Designing a minibinder against bacteriohemerythrin

This site on bacteriohemerythrin is a largely helical surface where aliphatic and aromatic side chains mix with histidines and charged groups. A binder has to cover the nonpolar parts without burying polar groups that have no partner.

Target sequence: MALIAWRKAFEIGIEAVDHEHRELIELINQLHERLGEGATRETVAEFLGEIHAGISAHFALEERVMRELEYDEYADHKEDHETLLDDIRDIMDAFEEGSYADFEADLGAQLETWFSGHFRTKDARLHTFLHDRGM

Starting binder, 73 residues, with two helices at the interface: NEEEKEKEEKQLILKFLAKLSAADQALFKILAIAVSGNGEEAEEELEEALEEFEEVQEELKEAWEEIVEVRNQ

The predicted pose of the binder on its target:
Amino acid sequence: MALIAWRKAFEIGIEAVDHEHRELIELINQLHERLGEGATRETVAEFLGEIHAGISAHFALEERVMRELEYDEYADHKEDHETLLDDIRDIMDAFEEGSYADFEADLGAQLETWFSGHFRTKDARLHTFLHDRGM
Amino acid sequence: NEEEKEKEEKQLILKFLAKLSAADQALFKILAIAVSGNGEEAEEELEEALEEFEEVQEELKEAWEEIVEVRNQ
Repeated sequence: MALIAWRKAFEIGIEAVDHEHRELIELINQLHERLGEGATRETVAEFLGEIHAGISAHFALEERVMRELEYDEYADHKEDHETLLDDIRDIMDAFEEGSYADFEADLGAQLETWFSGHFRTKDARLHTFLHDRGM
Repeated sequence: NEEEKEKEEKQLILKFLAKLSAADQALFKILAIAVSGNGEEAEEELEEALEEFEEVQEELKEAWEEIVEVRNQ
């Protein structure tokens, strides 16, 4: 039984967005299941790699829209996206090397911390951009 | 006129992007809970996070519908 069942309320009616959100939830379910089964570091790293790829694809969608609309902070957004993806890769490397003593709790806490910081900062920049254009 | 329609659509697309970023934040909070959580407290946190994701998705859907409305004018 999956940790998260897909709900119709998750759908917005845009195929590309609904597909990416469904894929991410499926990857979350698979990772959770493997951690519960006592997965090896190599198996966890594989699922984190697929989650990294899904996040990267999502950022590419955001970046495409920003480029098309000539968002003047596009380069800064792209750089922050790349930094976030690099941070995820560093966490994956630390798991594979065995650097975390309790890697499930460490991974969750680190993801929560910098996802919250990253998106709070990005939302503020985009909001300021819209405000400066009288939006 | 066509110029005002294009400007309005562009602004709505940027609003949609902001909502999409909020949806991402909600999804990644769900990921963090799923990775680290155990027991009854984690199950409660997960359900709260899923409800937050549903709320953001409704806002995202509404933002998209606004874009569609402008395009159909």

All structures and binding outcomes here are computed predictions, and none is measured. Each trial edits the binder and is compared with the baseline, the best design so far. Edits carry forward only where stated.

1. With Lys10→Thr, Ile13→Lys and Ala18→Glu, predicted binding holds. Early in helix 1, Thr10 gives up the lysine's packing and backbone hydrogen bond with target Leu69 and only grazes target Met135. The binder's Lys13 and Glu18 still rest against target Leu69 and Leu126, respectively. Their methylene groups may substitute for the old nonpolar side chains.

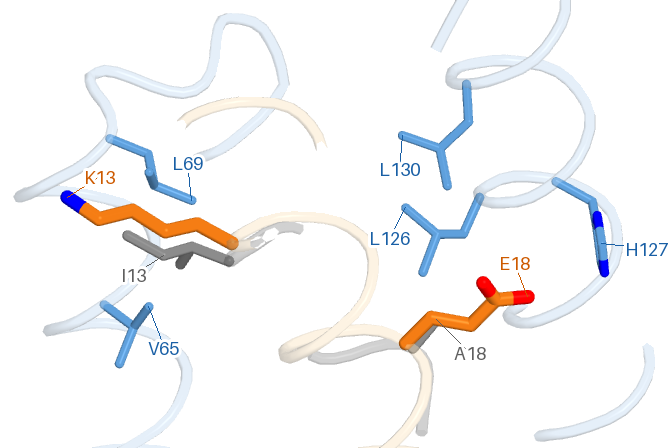
Ala18→Glu and Ile13→Lys near target Leu69 and Leu126, with old side chains gray, new ones orange and target residues blue. The close-ups each come from a single predicted structure, whose polar contacts are dashed; the text goes by what most predictions agree on, which may be fewer bonds.

2. With Phe53→Ser present, the binder's predicted hold on the target loosens sharply. In the baseline, this helix 2 ring lies against target Phe10 and His21, whereas the variant cannot be placed reliably on the target. Serine is small and polar, so the edit probably empties an aromatic junction that helps seat the binder.

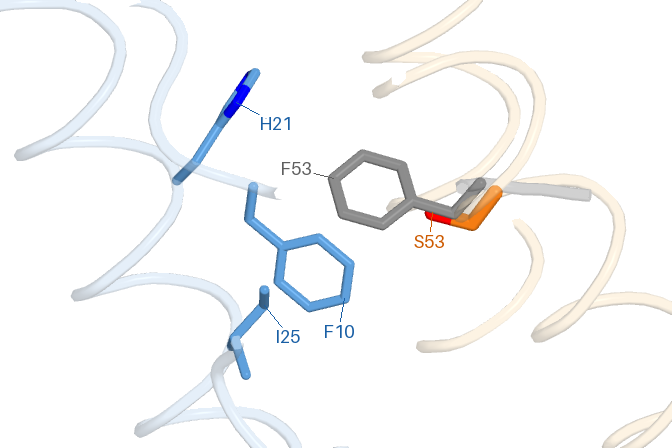
Phe53→Ser beside target Phe10, His21 and Ile25.

3. Predicted affinity for the Val35→Trp, Phe53→Met and Lys61→Trp variant goes far down. No dependable complex emerges, leaving only the old contacts as a guide. Binder Val35 fits among target Leu31, Glu104, Leu107 and Gly108, where tryptophan may be too large, and binder Lys61 leans on target Ile12. Losing the ring at position 53 could also explain the drop.

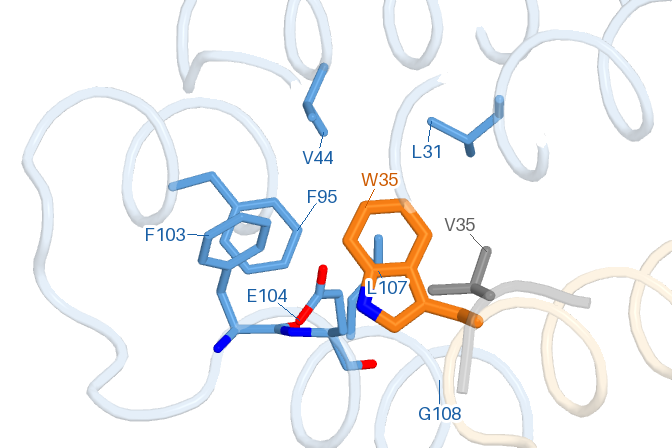
Val35→Trp, overlaid on the baseline pose, near target Leu31, Glu104, Leu107 and Gly108.

4. The combination of Gln25→Val, Leu46→Val and Gln57→Ile counts as a predicted loss for binding. Val25 still meets target Phe119, but the shorter Val46 keeps target Leu3 and loses target Ile4. Ile57 preserves the glutamine's packing, though not its hydrogen bonds to the target's His21 and Phe10 backbone. Binder Phe28 and Leu31 also shed contacts, so disturbed packing may contribute, but no single edit can be blamed.

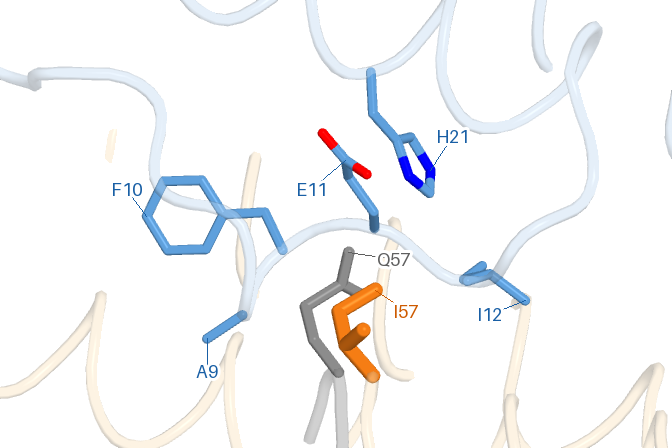
Gln57→Ile near target Phe10, Ile12 and His21.

5. Swap in Gln11→Glu, Ala22→Arg and Phe28→Leu, and the design is expected to bind much like the baseline. Glu11 stays against target Met135, and Arg22 reaches target Asp123, which alanine only skims. Leu28 retains the ring's contacts with target Ile55, Phe115 and Phe119, suggesting that an aliphatic side chain can serve in this hydrophobic pocket.

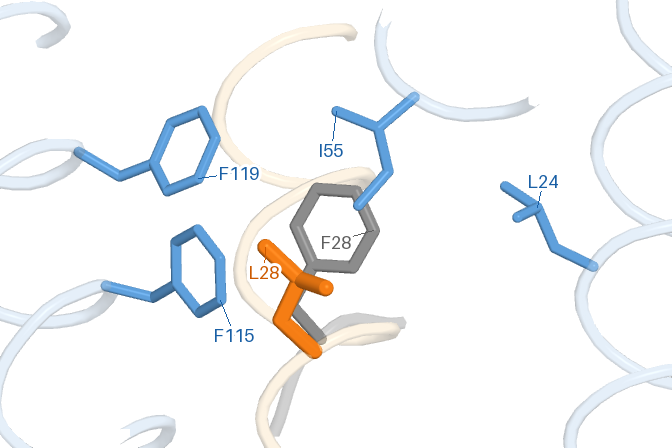
Phe28→Leu among target Ile55, Phe115 and Phe119.

6. For Leu14→Ile, Ser21→Asp and Asp24→Glu, modelled binding is about unchanged. Ile14 keeps target Phe129 but lets go of target Leu69 and Leu130. Asp21 adds a negative charge near target Glu62, while Glu24 preserves the hydrogen bond to target His58. Less packing and more like charge would usually be costly, so the contacts do not fully explain this tolerance.

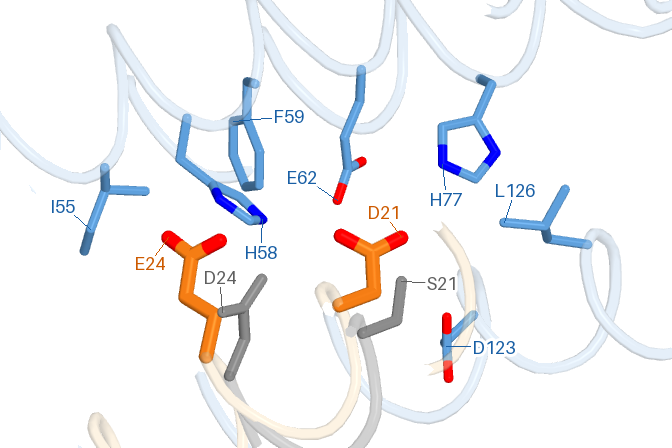
Asp24→Glu and Ser21→Asp near target His58, Glu62 and Asp123.

7. When Leu27→Lys, Leu46→Ile and Phe53→Leu are present, the computed grip on the target is far looser. The variant's position is too uncertain to assign contacts. In the baseline, binder Leu27 touches target Ile25 and shares target His21 with binder Phe53. Burying a charge here while removing the neighboring ring seems a likelier cause than the conservative edit beside target Leu3 and Ile4, though the effects are not separated.

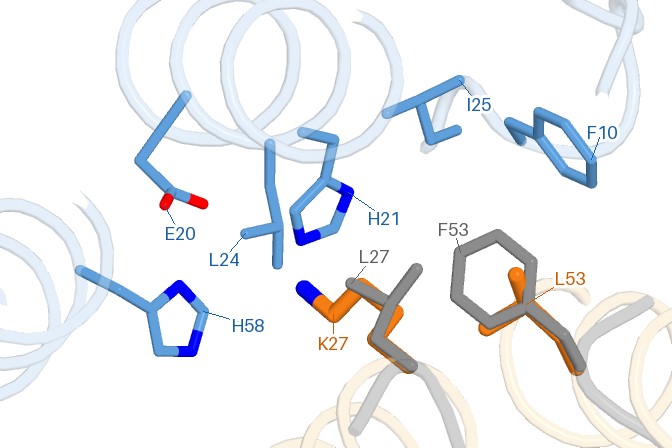
Leu27→Lys and Phe53→Leu near target Phe10, His21 and Ile25.

8. Predicted affinity for the Gln57→Asn variant stays about the same. The shorter amide still hydrogen-bonds to the backbone of target Phe10 and lies against target Phe10 and Ile12. Its hydrogen bond to target His21 disappears, which suggests that this bond contributes little.

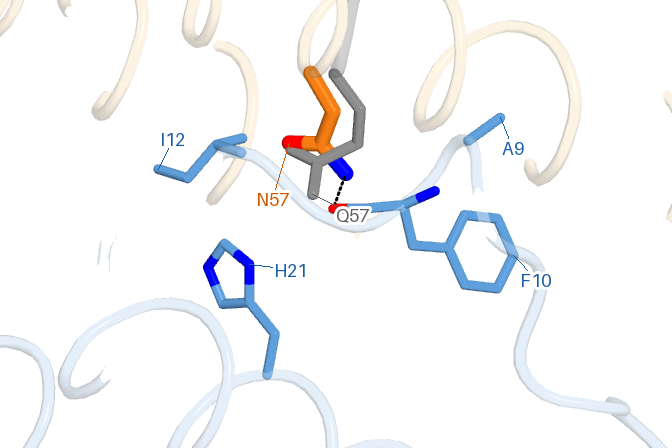
Gln57→Asn beside target Phe10, Ile12 and His21.

9. Together, Phe28→Trp, Leu50→Pro and Phe53→Met amount to a heavy loss in predicted binding. No trustworthy bound arrangement is found, and each edit is a plausible cause. Tryptophan may crowd the pocket at target Ile55 and Phe115. Proline may distort helix 2 where leucine meets target Ile4 and Arg7, and methionine lacks the flat ring that faces target Phe10.

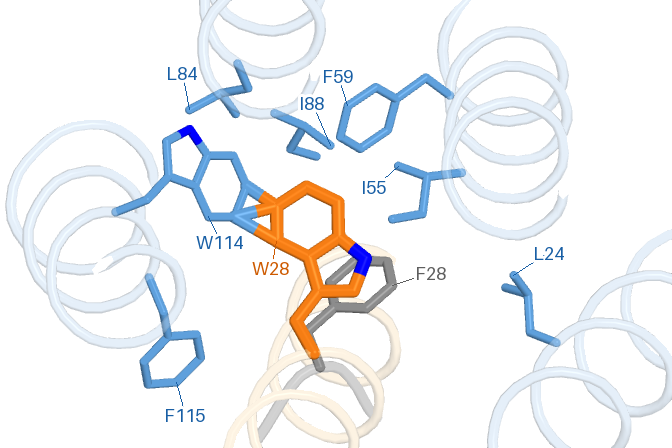
Phe28→Trp among target Ile55, Phe59, Trp114 and Phe115.

10. Introduce Ser21→Ile, Ala32→His and Ala34→Thr, and the model gives a much weaker binder. Ile21, like the serine, makes only glancing contacts. His32 stays on target Gly108 and Leu111 but loses target Glu112. Thr34 touches target Ile28 and His32, yet the hydrogen bond from the binder's backbone to that histidine is gone. Larger side chains may keep this end of helix 1 from seating closely, despite new packing elsewhere.

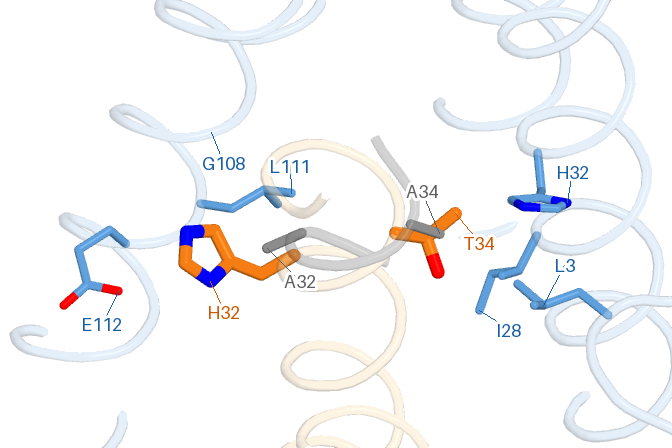
Ala32→His and Ala34→Thr near target Ile28, His32, Gly108 and Leu111.

11. With Leu17→Phe, predicted binding improves. This helix 1 position keeps its contacts with target Val65 and Met66 and now extends to target Leu69 and Tyr71. The broader ring probably covers this nonpolar patch more fully. Nearby, binder Lys10 and Leu14 stop packing against target Leu69, and Lys10 gains a salt bridge to target Asp72. The variant becomes the baseline.

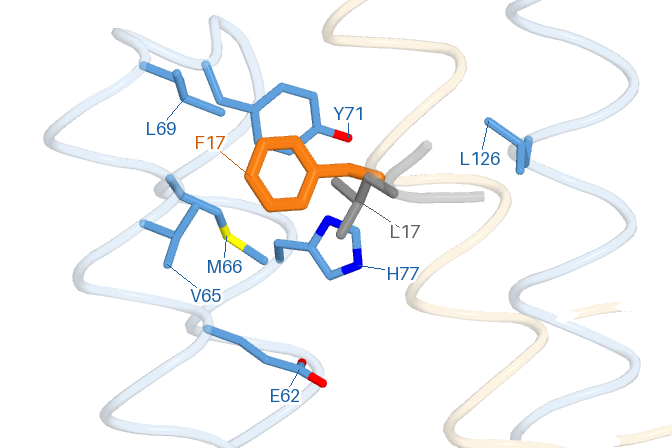
Leu17→Phe beside target Val65, Met66, Leu69 and Tyr71.

12. Provided Ile13→Val, Gln57→Ser and Leu60→Ala are present, the binder's hold is predicted to tighten. Val13 keeps target Leu69 and Tyr71, and Ala60 keeps target Ile12. Ser57 loses the glutamine's hydrogen bonds and touches only target Phe10. Meanwhile, binder Asp24 gains a hydrogen bond to target His21, and binder Ala18 reaches target Leu130. Smaller side chains may let the helices settle better, although the credit belongs to the set. All three edits join the baseline.

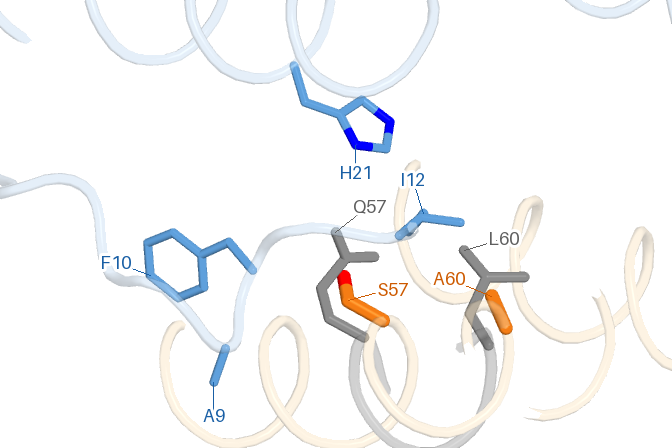
Gln57→Ser and Leu60→Ala near target Phe10, Ile12 and His21.

13. Computed affinity for the Ser21→Ala, Ser36→Lys and Leu50→Val variant stays roughly level. Ala21 remains marginal to the interface, and Lys36 adds a salt bridge to target Glu112. Val50 keeps target Ile4 while trading target Arg7 for Phe10. The new ion pair may do little more than repay the cost of taking its charges out of water.

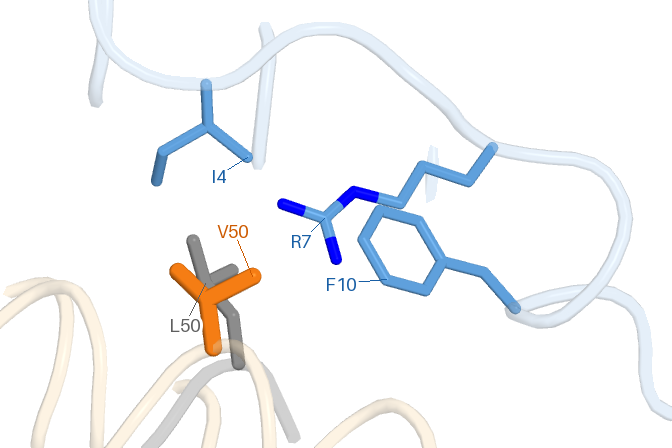
Leu50→Val beside target Ile4, Arg7 and Phe10.

14. The helix 2 edits Glu41→Gly, Leu50→Val and Glu58→Gln rate as neutral for predicted binding. Position 41 has no lasting target contact in either form, and Val50 again shifts from target Arg7 to Phe10. Gln58 adds a hydrogen bond to the backbone of target Ala9, perhaps merely replacing one made by water.

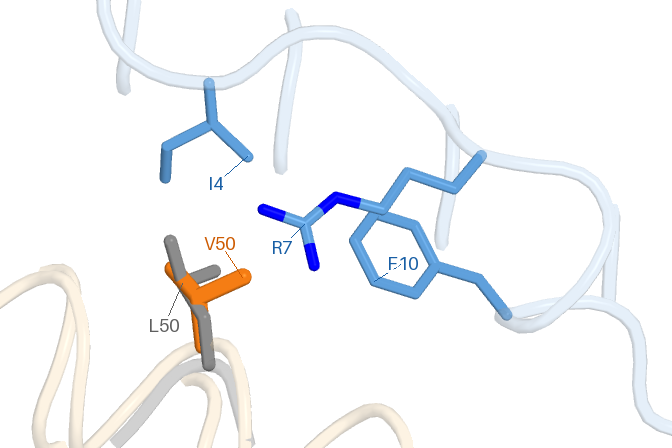
Leu50→Val with target Ile4, Arg7 and Phe10 around it.

15. Swap in Gln25→Glu, Ser36→Lys and Glu58→Gln, and expected binding ends up close to the baseline's. Glu25 stays against target Phe119 and forms a salt bridge with target Lys122. Lys36 again pairs with target Glu112, and Gln58 with the backbone of target Ala9. Even combined, these polar links appear to offer little over solvation.

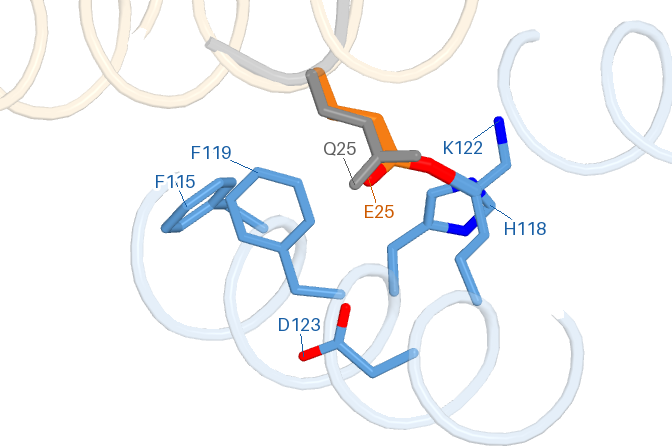
Gln25→Glu near target Phe119 and Lys122.

16. For Leu14→Ala, Phe28→Leu and Ser36→Lys, modelled binding holds. Ala14 exchanges target Tyr71 and Met135 for target Phe129, and Lys36 bridges to target Glu112. Leu28 keeps target Ile55 but moves from the target's Phe59 and Trp114 to its Leu84, Phe115 and Phe119. The pocket seems to offer more than one way to accommodate a hydrophobic side chain.

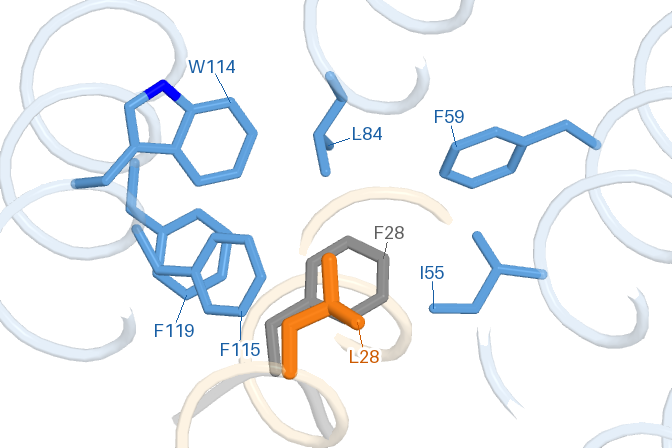
Phe28→Leu among target Ile55, Phe59, Trp114 and Phe115.

The best design is the trial 12 variant, which carries Ile13→Val, Leu17→Phe, Gln57→Ser and Leu60→Ala. It is predicted to bind far better than the start, and its interface is modelled with confidence.

Final sequence: NEEEKEKEEKQLVLKFFAKLSAADQALFKILAIAVSGNGEEAEEELEEALEEFEEVSEEAKEAWEEIVEVRNQ

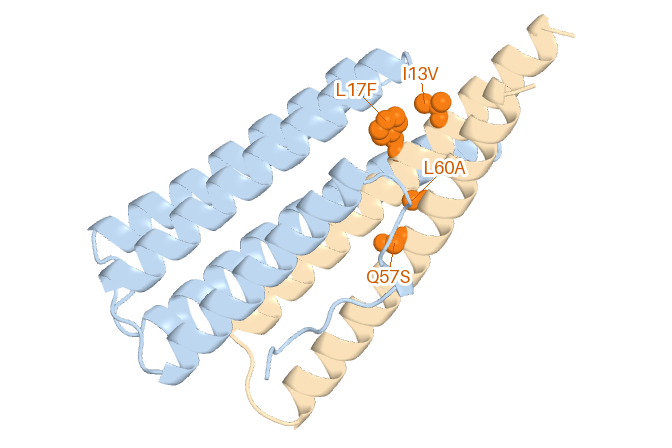
The final complex, with the target pale blue, the binder pale orange and side chains that differ from the start as orange spheres.

Against this target, the predictions favor a long, closely fitted hydrophobic face. On helix 1, binder Phe17 covers target Val65, Met66, Leu69 and Tyr71, and it is the only gain traced to a single edit. On helix 2, binder Phe53 meets target Phe10 and His21. Every variant lacking that ring fares far worse, though only serine is tested alone. Binder Leu27, Leu31 and Val35 extend the nonpolar face, and position 28 accepts phenylalanine or leucine. Smaller residues at binder positions 13, 57 and 60 are favored as a group.

The favored design also pairs binder Asp24 with target His21 and His58, binder Lys10 with target Asp72, and binder Glu47 and Glu54 with target Arg7. Extra salt bridges or hydrogen bonds from binder positions 25, 36 and 58 bring no clear predicted gain. On the weaker evidence of combined edits, the predictions argue against a charge at binder position 27, tryptophan at 28 or 35, added bulk at 32 and 34, and proline within helix 2.